Researcher: This site mixes acidic and basic side chains with nonpolar and aromatic ones, so a binder has to pair charges and cover greasy surface in the same small area. The target is an HTH lysR-type domain-containing protein from Motiliproteus sp. MSK22-1, and the binder is a nanobody.

The target sequence: MGGSVMHDRRLIRLARQNLNLLVIFDALMTYRHLSQTAKVLCISQPAVSHALKKLREHYSDELFIKRAGGMHPTPFAESIADSINMLCRSLIFPYLSRRTLIL

The starting nanobody: QVQLVESGGGLVQAGGSLRLSCAASGSISNILTMGWYRQAPGKQRELVATIYSDGGTLYADSVKGRFTISRDNAKNTVYLQMNSLKPEDTAVYYCRHTLRRGGRREIYWGQGTQVTVSS

A model of the two together, with the target as the first chain:
């Protein structure tokens, strides 16, 4: 399936460019609120909003749509969520597990 | 640990219907999504439908209007009603759940149930 190959290459490129964006995406998939995501990650809500804007530009997709009860993932966001989750677990924990970042 | 068991697959003629069920057991708390994915031979696994904890749903374009996802939270069971089935729907259908545990999203898969749609 051609879509999966394009997703893999796009994810690898994003990971090499900005790991913080992927961590924020992964947290948004879990908490589905800008404010709660900011709280969990110990960053400002404007920082989360800014990261989401960059992610939207990179993927040319809204990724999350505001609804009652919080942010709702788009079909595209759901299609990449597991791969991003795996990358975050593989890339963040081995390098940062000692002291600095526990997500 | 969470275990997911699918049932309801089988062989059906084009235009027919099937209802899939997926029962979850084990340490179930803080469910984020319940859903269905499918994988046809030689293809990658793809989203079919997801239902969120708030009741919102998401469907692949190829199944909109024909498939309906629903759930019974008391039984920790998710259902997929598949109507107007086409040969293109032939695949192994996998139940998928995601849960929030310790601030993390955990992903669980069932073993799959075969759906075959004959023309």
């Amino acid at each position: 399936m051609g879509g999966s190959v394009m997703h893999d290459r796009r994810l690898i490129r994003l990971a090499r460019q900005n790991l913080n964006l992927l961590v924020i995406f992964d947290a948004l998939m879990t908490y589905r609120h800008l404010s709660q995501t900011a709280k969990v990650l110990c960053i400002s809500q404007p920082a989360v909003s800014h990261a989401l804007k960059k992610l939207r530009e990179h993927y040319s997709d809204e990724l999350f749509i505001k609804r009652a009860g919080g942010m709702h993932p788009t079909p595209f966001a759901e299609s990449i969520a597991d791969s991003i989750n795996m990358l975050c677990r593989s890339l963040i924990f081995p390098y940062l597990s000692r002291r600095t970042l526990i997500l | 640990q969470v275990q997911l068991v699918e049932s309801g697959g089988g062989l059906v003629q084009a235009g027919g219907s099937l209802r899939l069920s997926c029962a979850a057991s084990g340490s179930i708390s803080n469910i984020l999504t319940m859903g269905w994915y499918r994988q046809a031979p030689g293809k990658q696994r793809e989203l079919v439908a997801t239902i969120y904890s708030d009741g919102g749903t998401l469907y692949a374009d190829s199944v909109k209007g024909r498939f309906t996802i629903s759930r019974d939270n008391a039984k920790n069971t998710v259902y997929l009603q598949m109507n107007s089935l086409k040969p293109e729907d032939t695949a192994v259908y996998y139940c998928r759940h995601t849960l929030r545990r310790g601030g993390r999203r955990e992903i669980y898969w069932g073993q799959g149930t075969q759906v075959t749609v004959s023309s």

Modeller: All structures and changes in binding here are computed predictions, with nothing measured at the bench. Numbering runs sequentially along each chain and follows no antibody scheme.

Researcher: The first variant pairs R100Y with R105L in CDR3. Arg100 rests against the target's Thr30 and Tyr31. Arg105 forms salt bridges with the target's Asp26 and Asp82, lies against Met29, Thr30 and Asn85, and hydrogen-bonds to the Ala81 backbone. What happens?

Modeller: There is a large predicted loss, and the nanobody has no reliable placement. Leucine cannot pair with acids, which makes R105L a suspect, but the two replacements are not separated here.

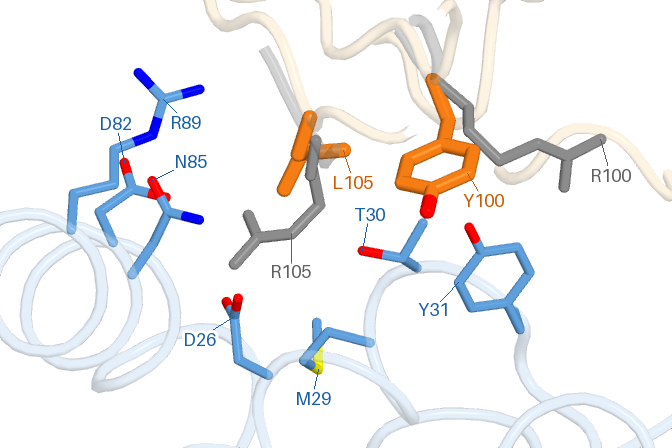
R105L and R100Y overlaid on the earlier pose near target Asp26, Tyr31 and Asp82, with old side chains gray, new ones orange and target residues blue. Here and below, any dashes link polar atoms that lie close in one sampled model; some don't hold up in repeat predictions, and the text doesn't count them.

Researcher: What about R100K alone, at that same contact with the target's Thr30 and Tyr31?

Modeller: Predicted binding is essentially unchanged, so the start remains the running best. Lys100 lies against the same residues, suggesting that either long, basic side chain serves.

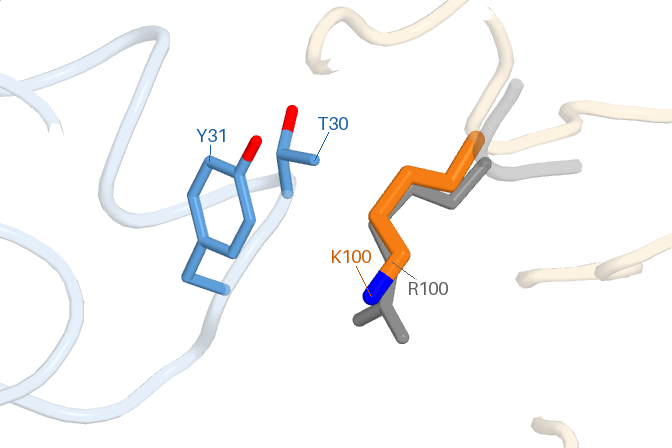
R100K beside target Thr30 and Tyr31.

Researcher: Take G56T with R105L. Gly56, in CDR2, only grazes the target's His72, while Arg105 holds its salt bridges.

Modeller: The pair is predicted to impair binding severely, leaving no dependable arrangement to inspect. Both variants containing Leu105 fare this way, which points toward the lost arginine, though Thr56 may contribute.

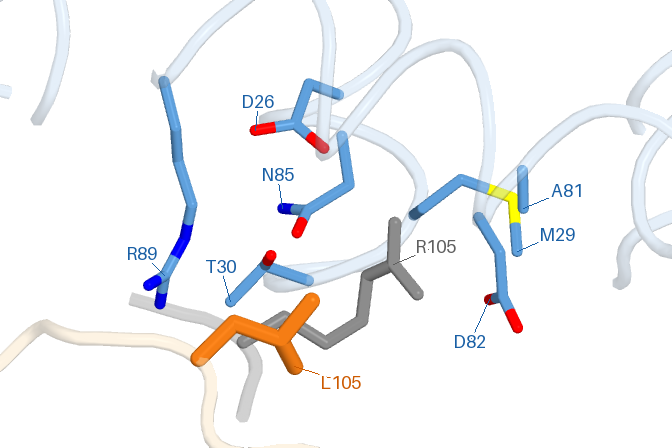
R105L overlaid on the earlier pose, among target Asp26, Met29, Thr30 and Asp82.

Researcher: How about T33N with R104Y? Thr33, in CDR1, has no consistent contact, and Arg104, in CDR3, sits near the target's Arg89.

Modeller: This is computed to be favorable and becomes the running best. Asn33 hydrogen-bonds to the target's Arg32 and Glu78, and Tyr104 brushes the target's Thr30. An amide can both accept and donate hydrogen bonds, suiting those oppositely charged partners, and removing Arg104 may relieve repulsion. Neither replacement can be credited alone.

The pose also shifts. The binder's Leu32 now meets the target's Arg32, Asp54 bonds to the target's His72, and Tyr52 trades its hydrogen bond with the target's Glu78 for one with the Pro73 backbone. The binder's Leu58 and Gly103 lose, respectively, packing with target Glu78 and a backbone bond to target Tyr31.

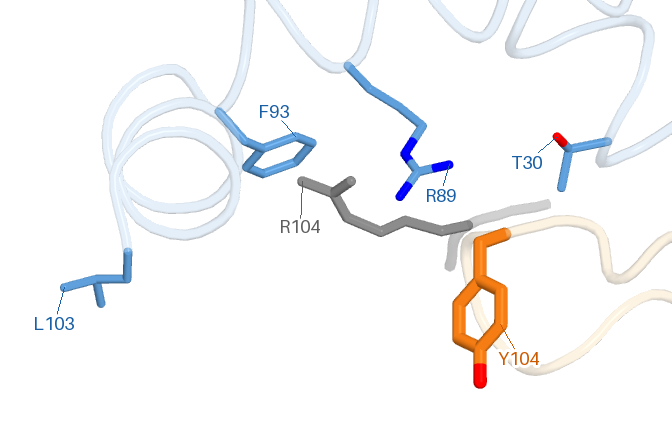
R104Y with target Thr30, Arg89 and Phe93.

Researcher: On that background, consider Y59S and T98G. Tyr59, in CDR2, makes no lasting contact, and Thr98, in CDR3, just reaches the target's Arg32.

Modeller: Little change in affinity is expected, and neither is kept. Neither new residue engages the target steadily. The pose moves, with the target's Arg32 exchanging the binder's Leu32 and Asn33 for Tyr52 and Asp54, so gains and losses may cancel.

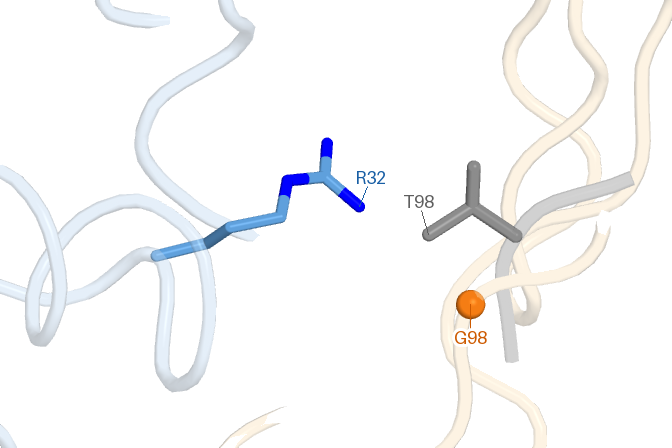
T98G near target Arg32.

Researcher: What does Y52V do? Tyr52, in CDR2, lies against the target's His72 and Pro73 and bonds to the Pro73 backbone.

Modeller: It is computed to be about neutral, and Tyr52 stays. Val52 retains only the packing with His72, which suggests that the tyrosine's hydrogen bond adds little overall.

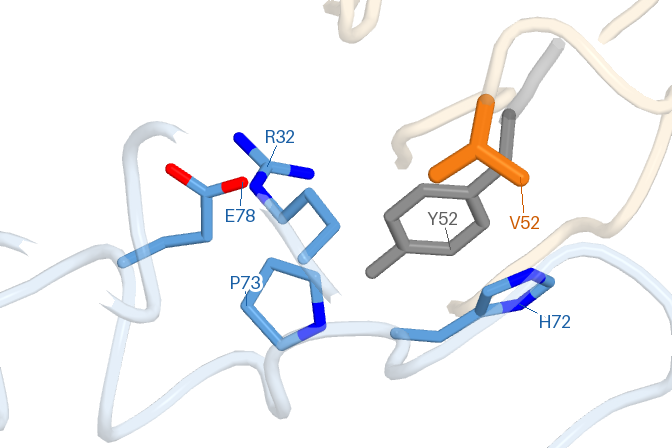
Y52V beside target His72 and Pro73.

Researcher: And Y52R, replacing the same ring on the target's His72 and Pro73?

Modeller: That is expected to reduce affinity sharply, and the binding mode becomes uncertain. A positive charge probably fits poorly against these rings, especially with the target's Arg32 nearby.

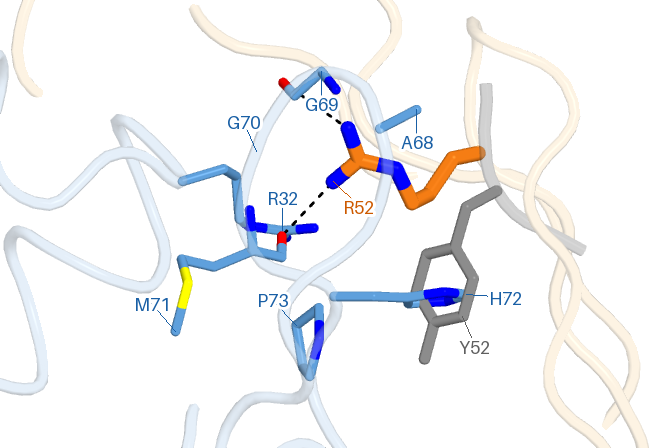
Y52R with target Arg32, His72 and Pro73.

Researcher: Another variant combines N33H and D54Y. Asn33 bonds to the target's Arg32 and Glu78, and Asp54, in CDR2, bonds to the target's His72.

Modeller: The predicted loss is large, with no trustworthy complex. Bulkier rings may be unable to reproduce the hydrogen bonds of those short polar side chains, but either replacement could be responsible.

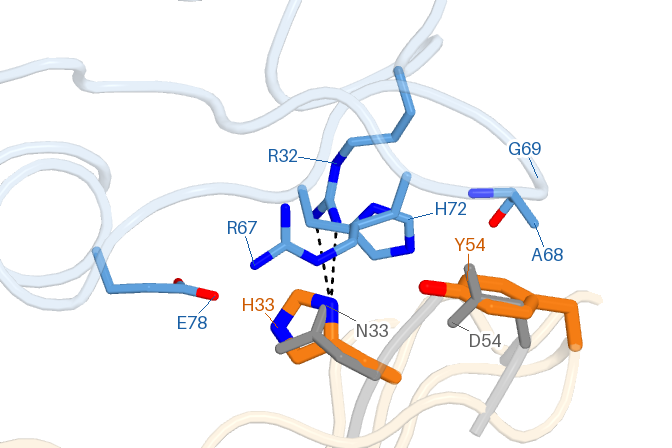
D54Y and N33H near target Arg32, His72 and Glu78.

Researcher: What of R105H alone? In the running best, Arg105 forms a salt bridge with the target's Asp26, hydrogen-bonds to that residue's backbone and to Thr30, and lies along Met29 and Thr30.

Modeller: It is computed to be strongly unfavorable, and the nanobody finds no settled position. This isolates the importance of Arg105. Histidine, like leucine, is shorter and lacks a dependable positive charge, so it probably cannot supply that network.

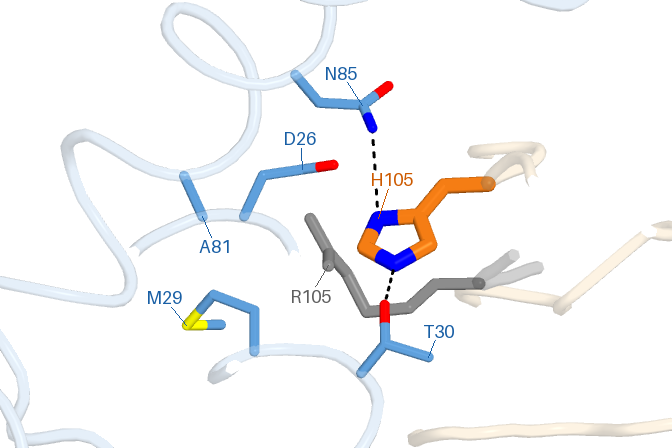
R105H near target Asp26, Met29 and Thr30.

Researcher: Consider L58I with Y59R in CDR2. Leu58 sits against the target's Thr74 and Pro75, while Tyr59 has no regular partner.

Modeller: No appreciable gain or loss is predicted, and the running best stands. Ile58 keeps the contact with Pro75 alone, and Arg59 finds no stable partner. The Thr74 contact seems dispensable.

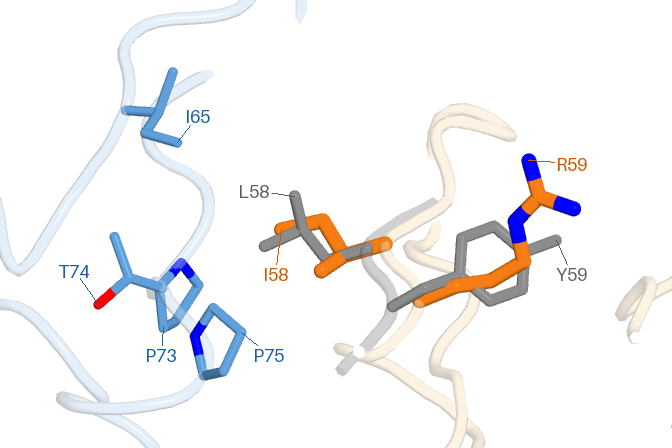
L58I and Y59R with target Thr74 and Pro75.

Researcher: How does L32D fare? The binder's Leu32, in CDR1, leans on the target's Arg32.

Modeller: It is predicted to impair binding, although Asp32 forms a salt bridge with that arginine. Other contacts rearrange: the binder's Tyr52 and Arg96 engage the target's Glu78, while Asn33 loses its bond to the target's Arg32 and Arg100 leaves the target's Tyr31. The new ion pair may not repay the lost packing and the cost of stripping water from a carboxylate.

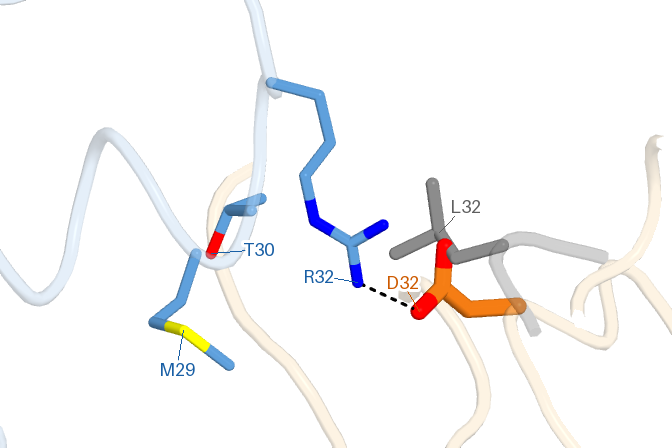
L32D beside target Met29, Thr30 and Arg32.

Researcher: What about Y52F, at the tyrosine that covers the target's His72 and Pro73 and bonds to the Pro73 backbone?

Modeller: This gives a predicted gain and is carried into the running best. Phe52 keeps both packing contacts without the hydrogen bond. With valine neutral and arginine strongly unfavorable in the predictions, the patch seems to prefer a nonpolar side chain, ideally a ring with no hydroxyl to accommodate.

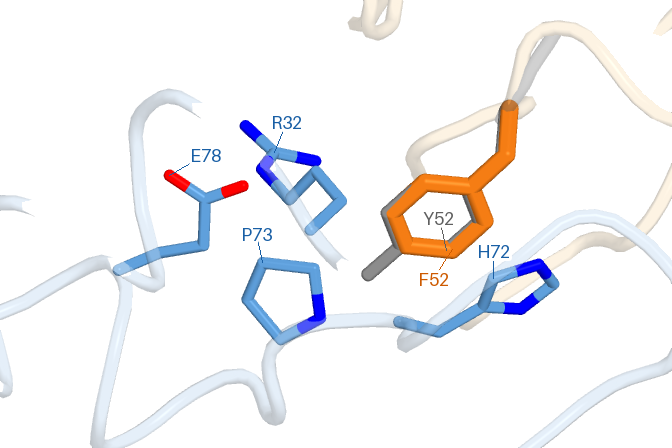
Y52F with target His72, Pro73 and Glu78.

Researcher: And I31V? Ile31 is in CDR1, with no persistent target contact.

Modeller: Affinity is expected to stay about level, so Ile31 remains. Val31 also stays clear of the target, which probably explains the indifference.

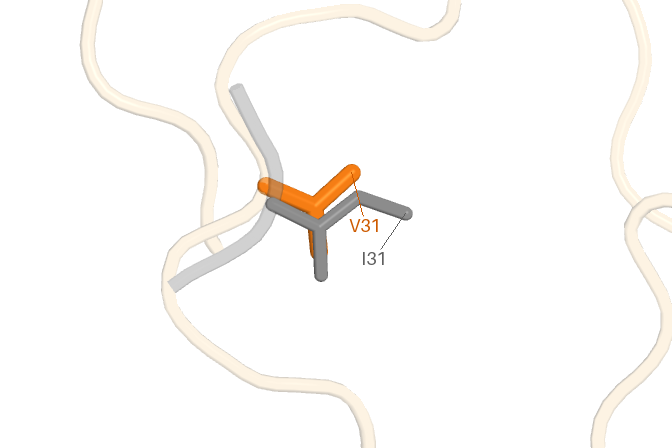
I31V, with no target residue close enough to be drawn.

Researcher: Take R96N with I107V in CDR3. Arg96 forms a salt bridge with the target's Asp82, which Ile107 touches only lightly.

Modeller: Together they are expected to reduce affinity greatly, and no clear docking emerges. Losing the salt bridge is the likelier cause, since asparagine is short and neutral, though Val107 is not tested separately.

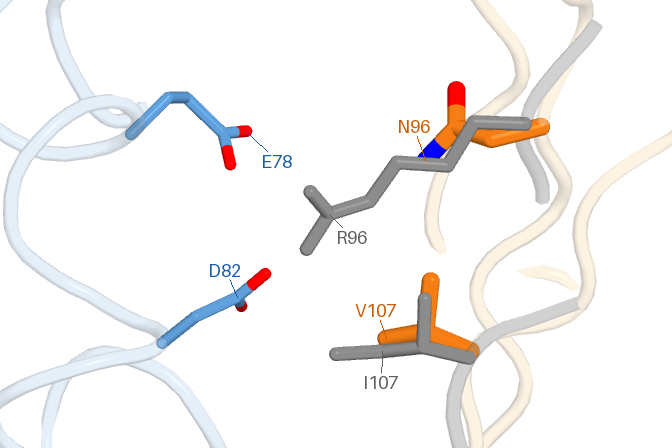
R96N and I107V overlaid on the earlier pose near target Glu78 and Asp82.

Researcher: L32D comes up again, now alongside Phe52. The binder's Leu32 still rests on the target's Arg32.

Modeller: This time the predicted loss is large, and the complex is poorly defined. Phe52 cannot make the hydrogen bond to the target's Glu78 that Tyr52 makes in the earlier Asp32 variant, so that rearranged fit may be unavailable.

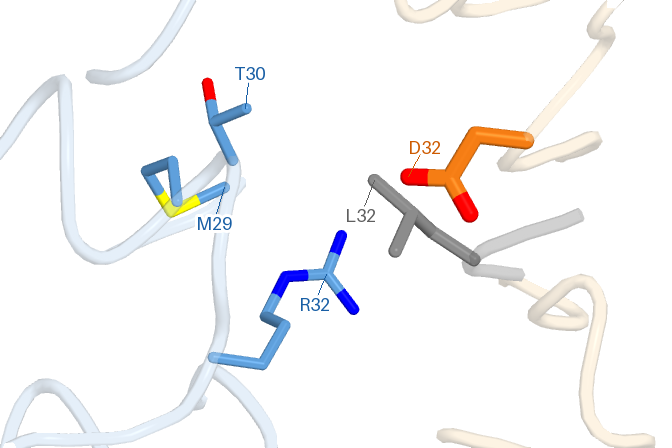
L32D with target Thr30 and Arg32.

Researcher: What if that leucine against the target's Arg32 undergoes L32P instead?

Modeller: It is predicted to impair binding heavily, with no credible placement. Proline is nonpolar, but it has less reach and constrains the backbone. Both it and aspartate probably give up leucine's packing, and proline may also distort CDR1.

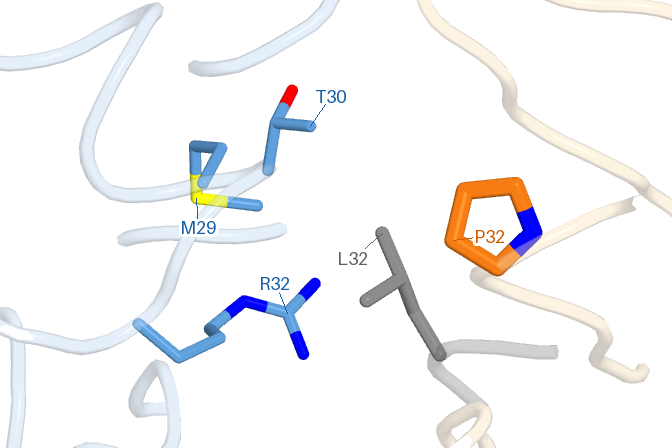
L32P near target Met29, Thr30 and Arg32.

Researcher: How about L58A, where Leu58 contacts the target's Thr74 and Pro75?

Modeller: That is expected to enhance affinity, and it joins the running best. Ala58 has no steady contact with the target, so the contacts do not explain the gain. A small side chain might let neighbors settle better than leucine or isoleucine does, but that is conjecture.

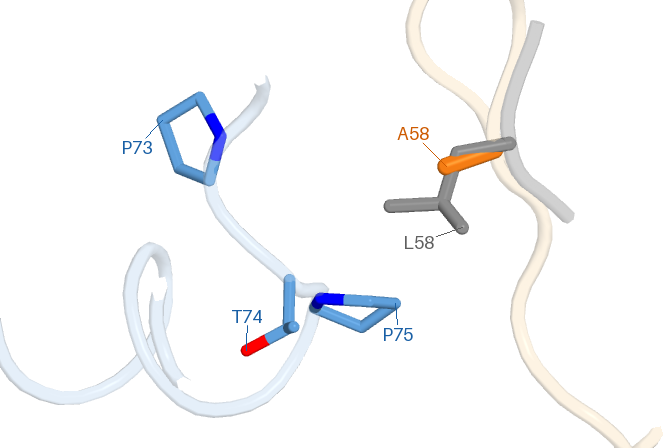
L58A beside target Pro73, Thr74 and Pro75.

Researcher: Consider R96Y with G103Y in CDR3. Arg96 pairs with the target's Asp82, and Gly103 skims the target's Thr30 and Tyr31.

Modeller: The combination is computed to be highly unfavorable, and its position on the target is unresolved. Both variants lacking Arg96 suffer large predicted losses, consistent with a need for its charge. A bulky ring replacing Gly103 could also crowd the interface.

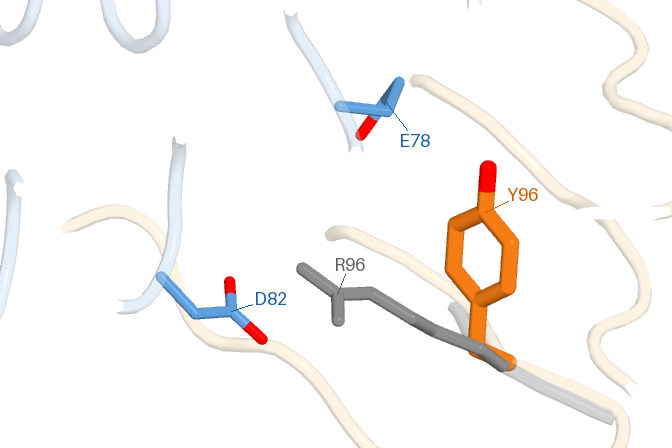
R96Y overlaid on the earlier pose near target Glu78 and Asp82.

Researcher: What about F52H with G56S? Phe52 covers the target's His72 and Pro73, and Gly56 is at the edge of His72.

Modeller: There is a predicted loss, so neither is adopted. His52 keeps both packing partners, and Ser56 adds a hydrogen bond to His72. A more polar ring may suit this patch less well, in keeping with the other replacements at position 52, but the serine's share is unknown.

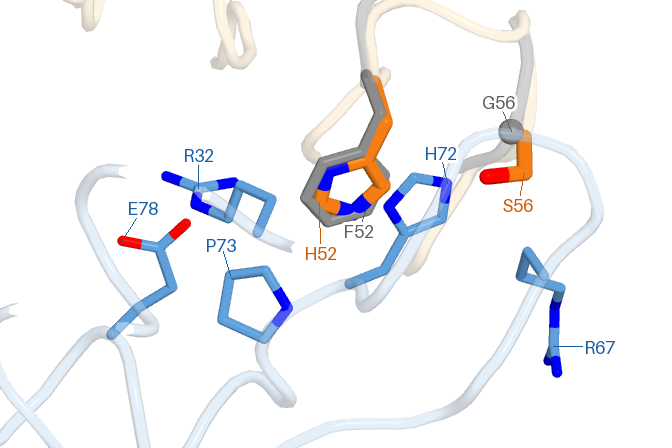
F52H and G56S near target Arg32, His72 and Pro73.

Researcher: Which design is best overall, and what does this target want from a binder?

Modeller: The best carries T33N, Y52F, L58A and R104Y, with a large predicted gain over the start and a confidently modelled interface.

Its sequence: QVQLVESGGGLVQAGGSLRLSCAASGSISNILNMGWYRQAPGKQRELVATIFSDGGTAYADSVKGRFTISRDNAKNTVYLQMNSLKPEDTAVYYCRHTLRRGGYREIYWGQGTQVTVSS

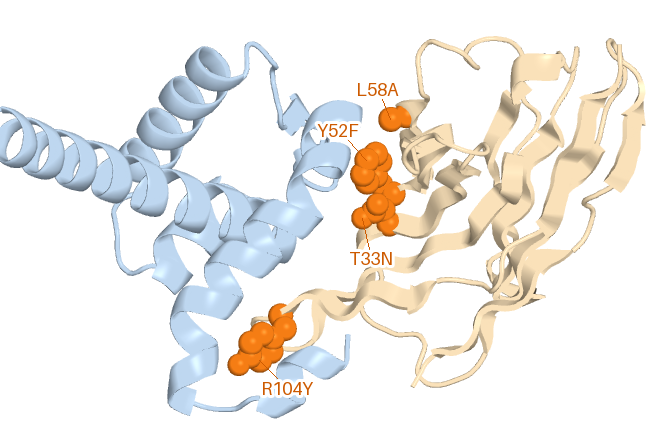
The whole final complex, with the target pale blue, the binder pale orange and side chains that differ from the start as orange spheres.

The predictions favor arginines in CDR3 facing the target's helical aspartates: Arg105 at Asp26 and, with less direct evidence, Arg96 at Asp82. Arginine or lysine serves at binder position 100, against target Thr30 and Tyr31. They also favor nonpolar packing, with the binder's Leu32 on the target's Arg32 and Phe52 on the target's His72 and Pro73. Framework Leu47 adds contact with target Pro75 and Glu78, though it is never varied.

Short polar side chains complete the modelled interface, with Asn33 linking target Arg32 and Glu78 and Asp54 bonding to target His72. Their individual value is uncertain, as is that of Tyr104. Alanine is preferred at binder position 58.

The predictions argue against removing Arg105 or Arg96, placing aspartate or proline at binder position 32, putting arginine at 52, or introducing His33 and Tyr54 together. An added salt bridge or hydrogen bond is not enough to ensure a predicted gain here.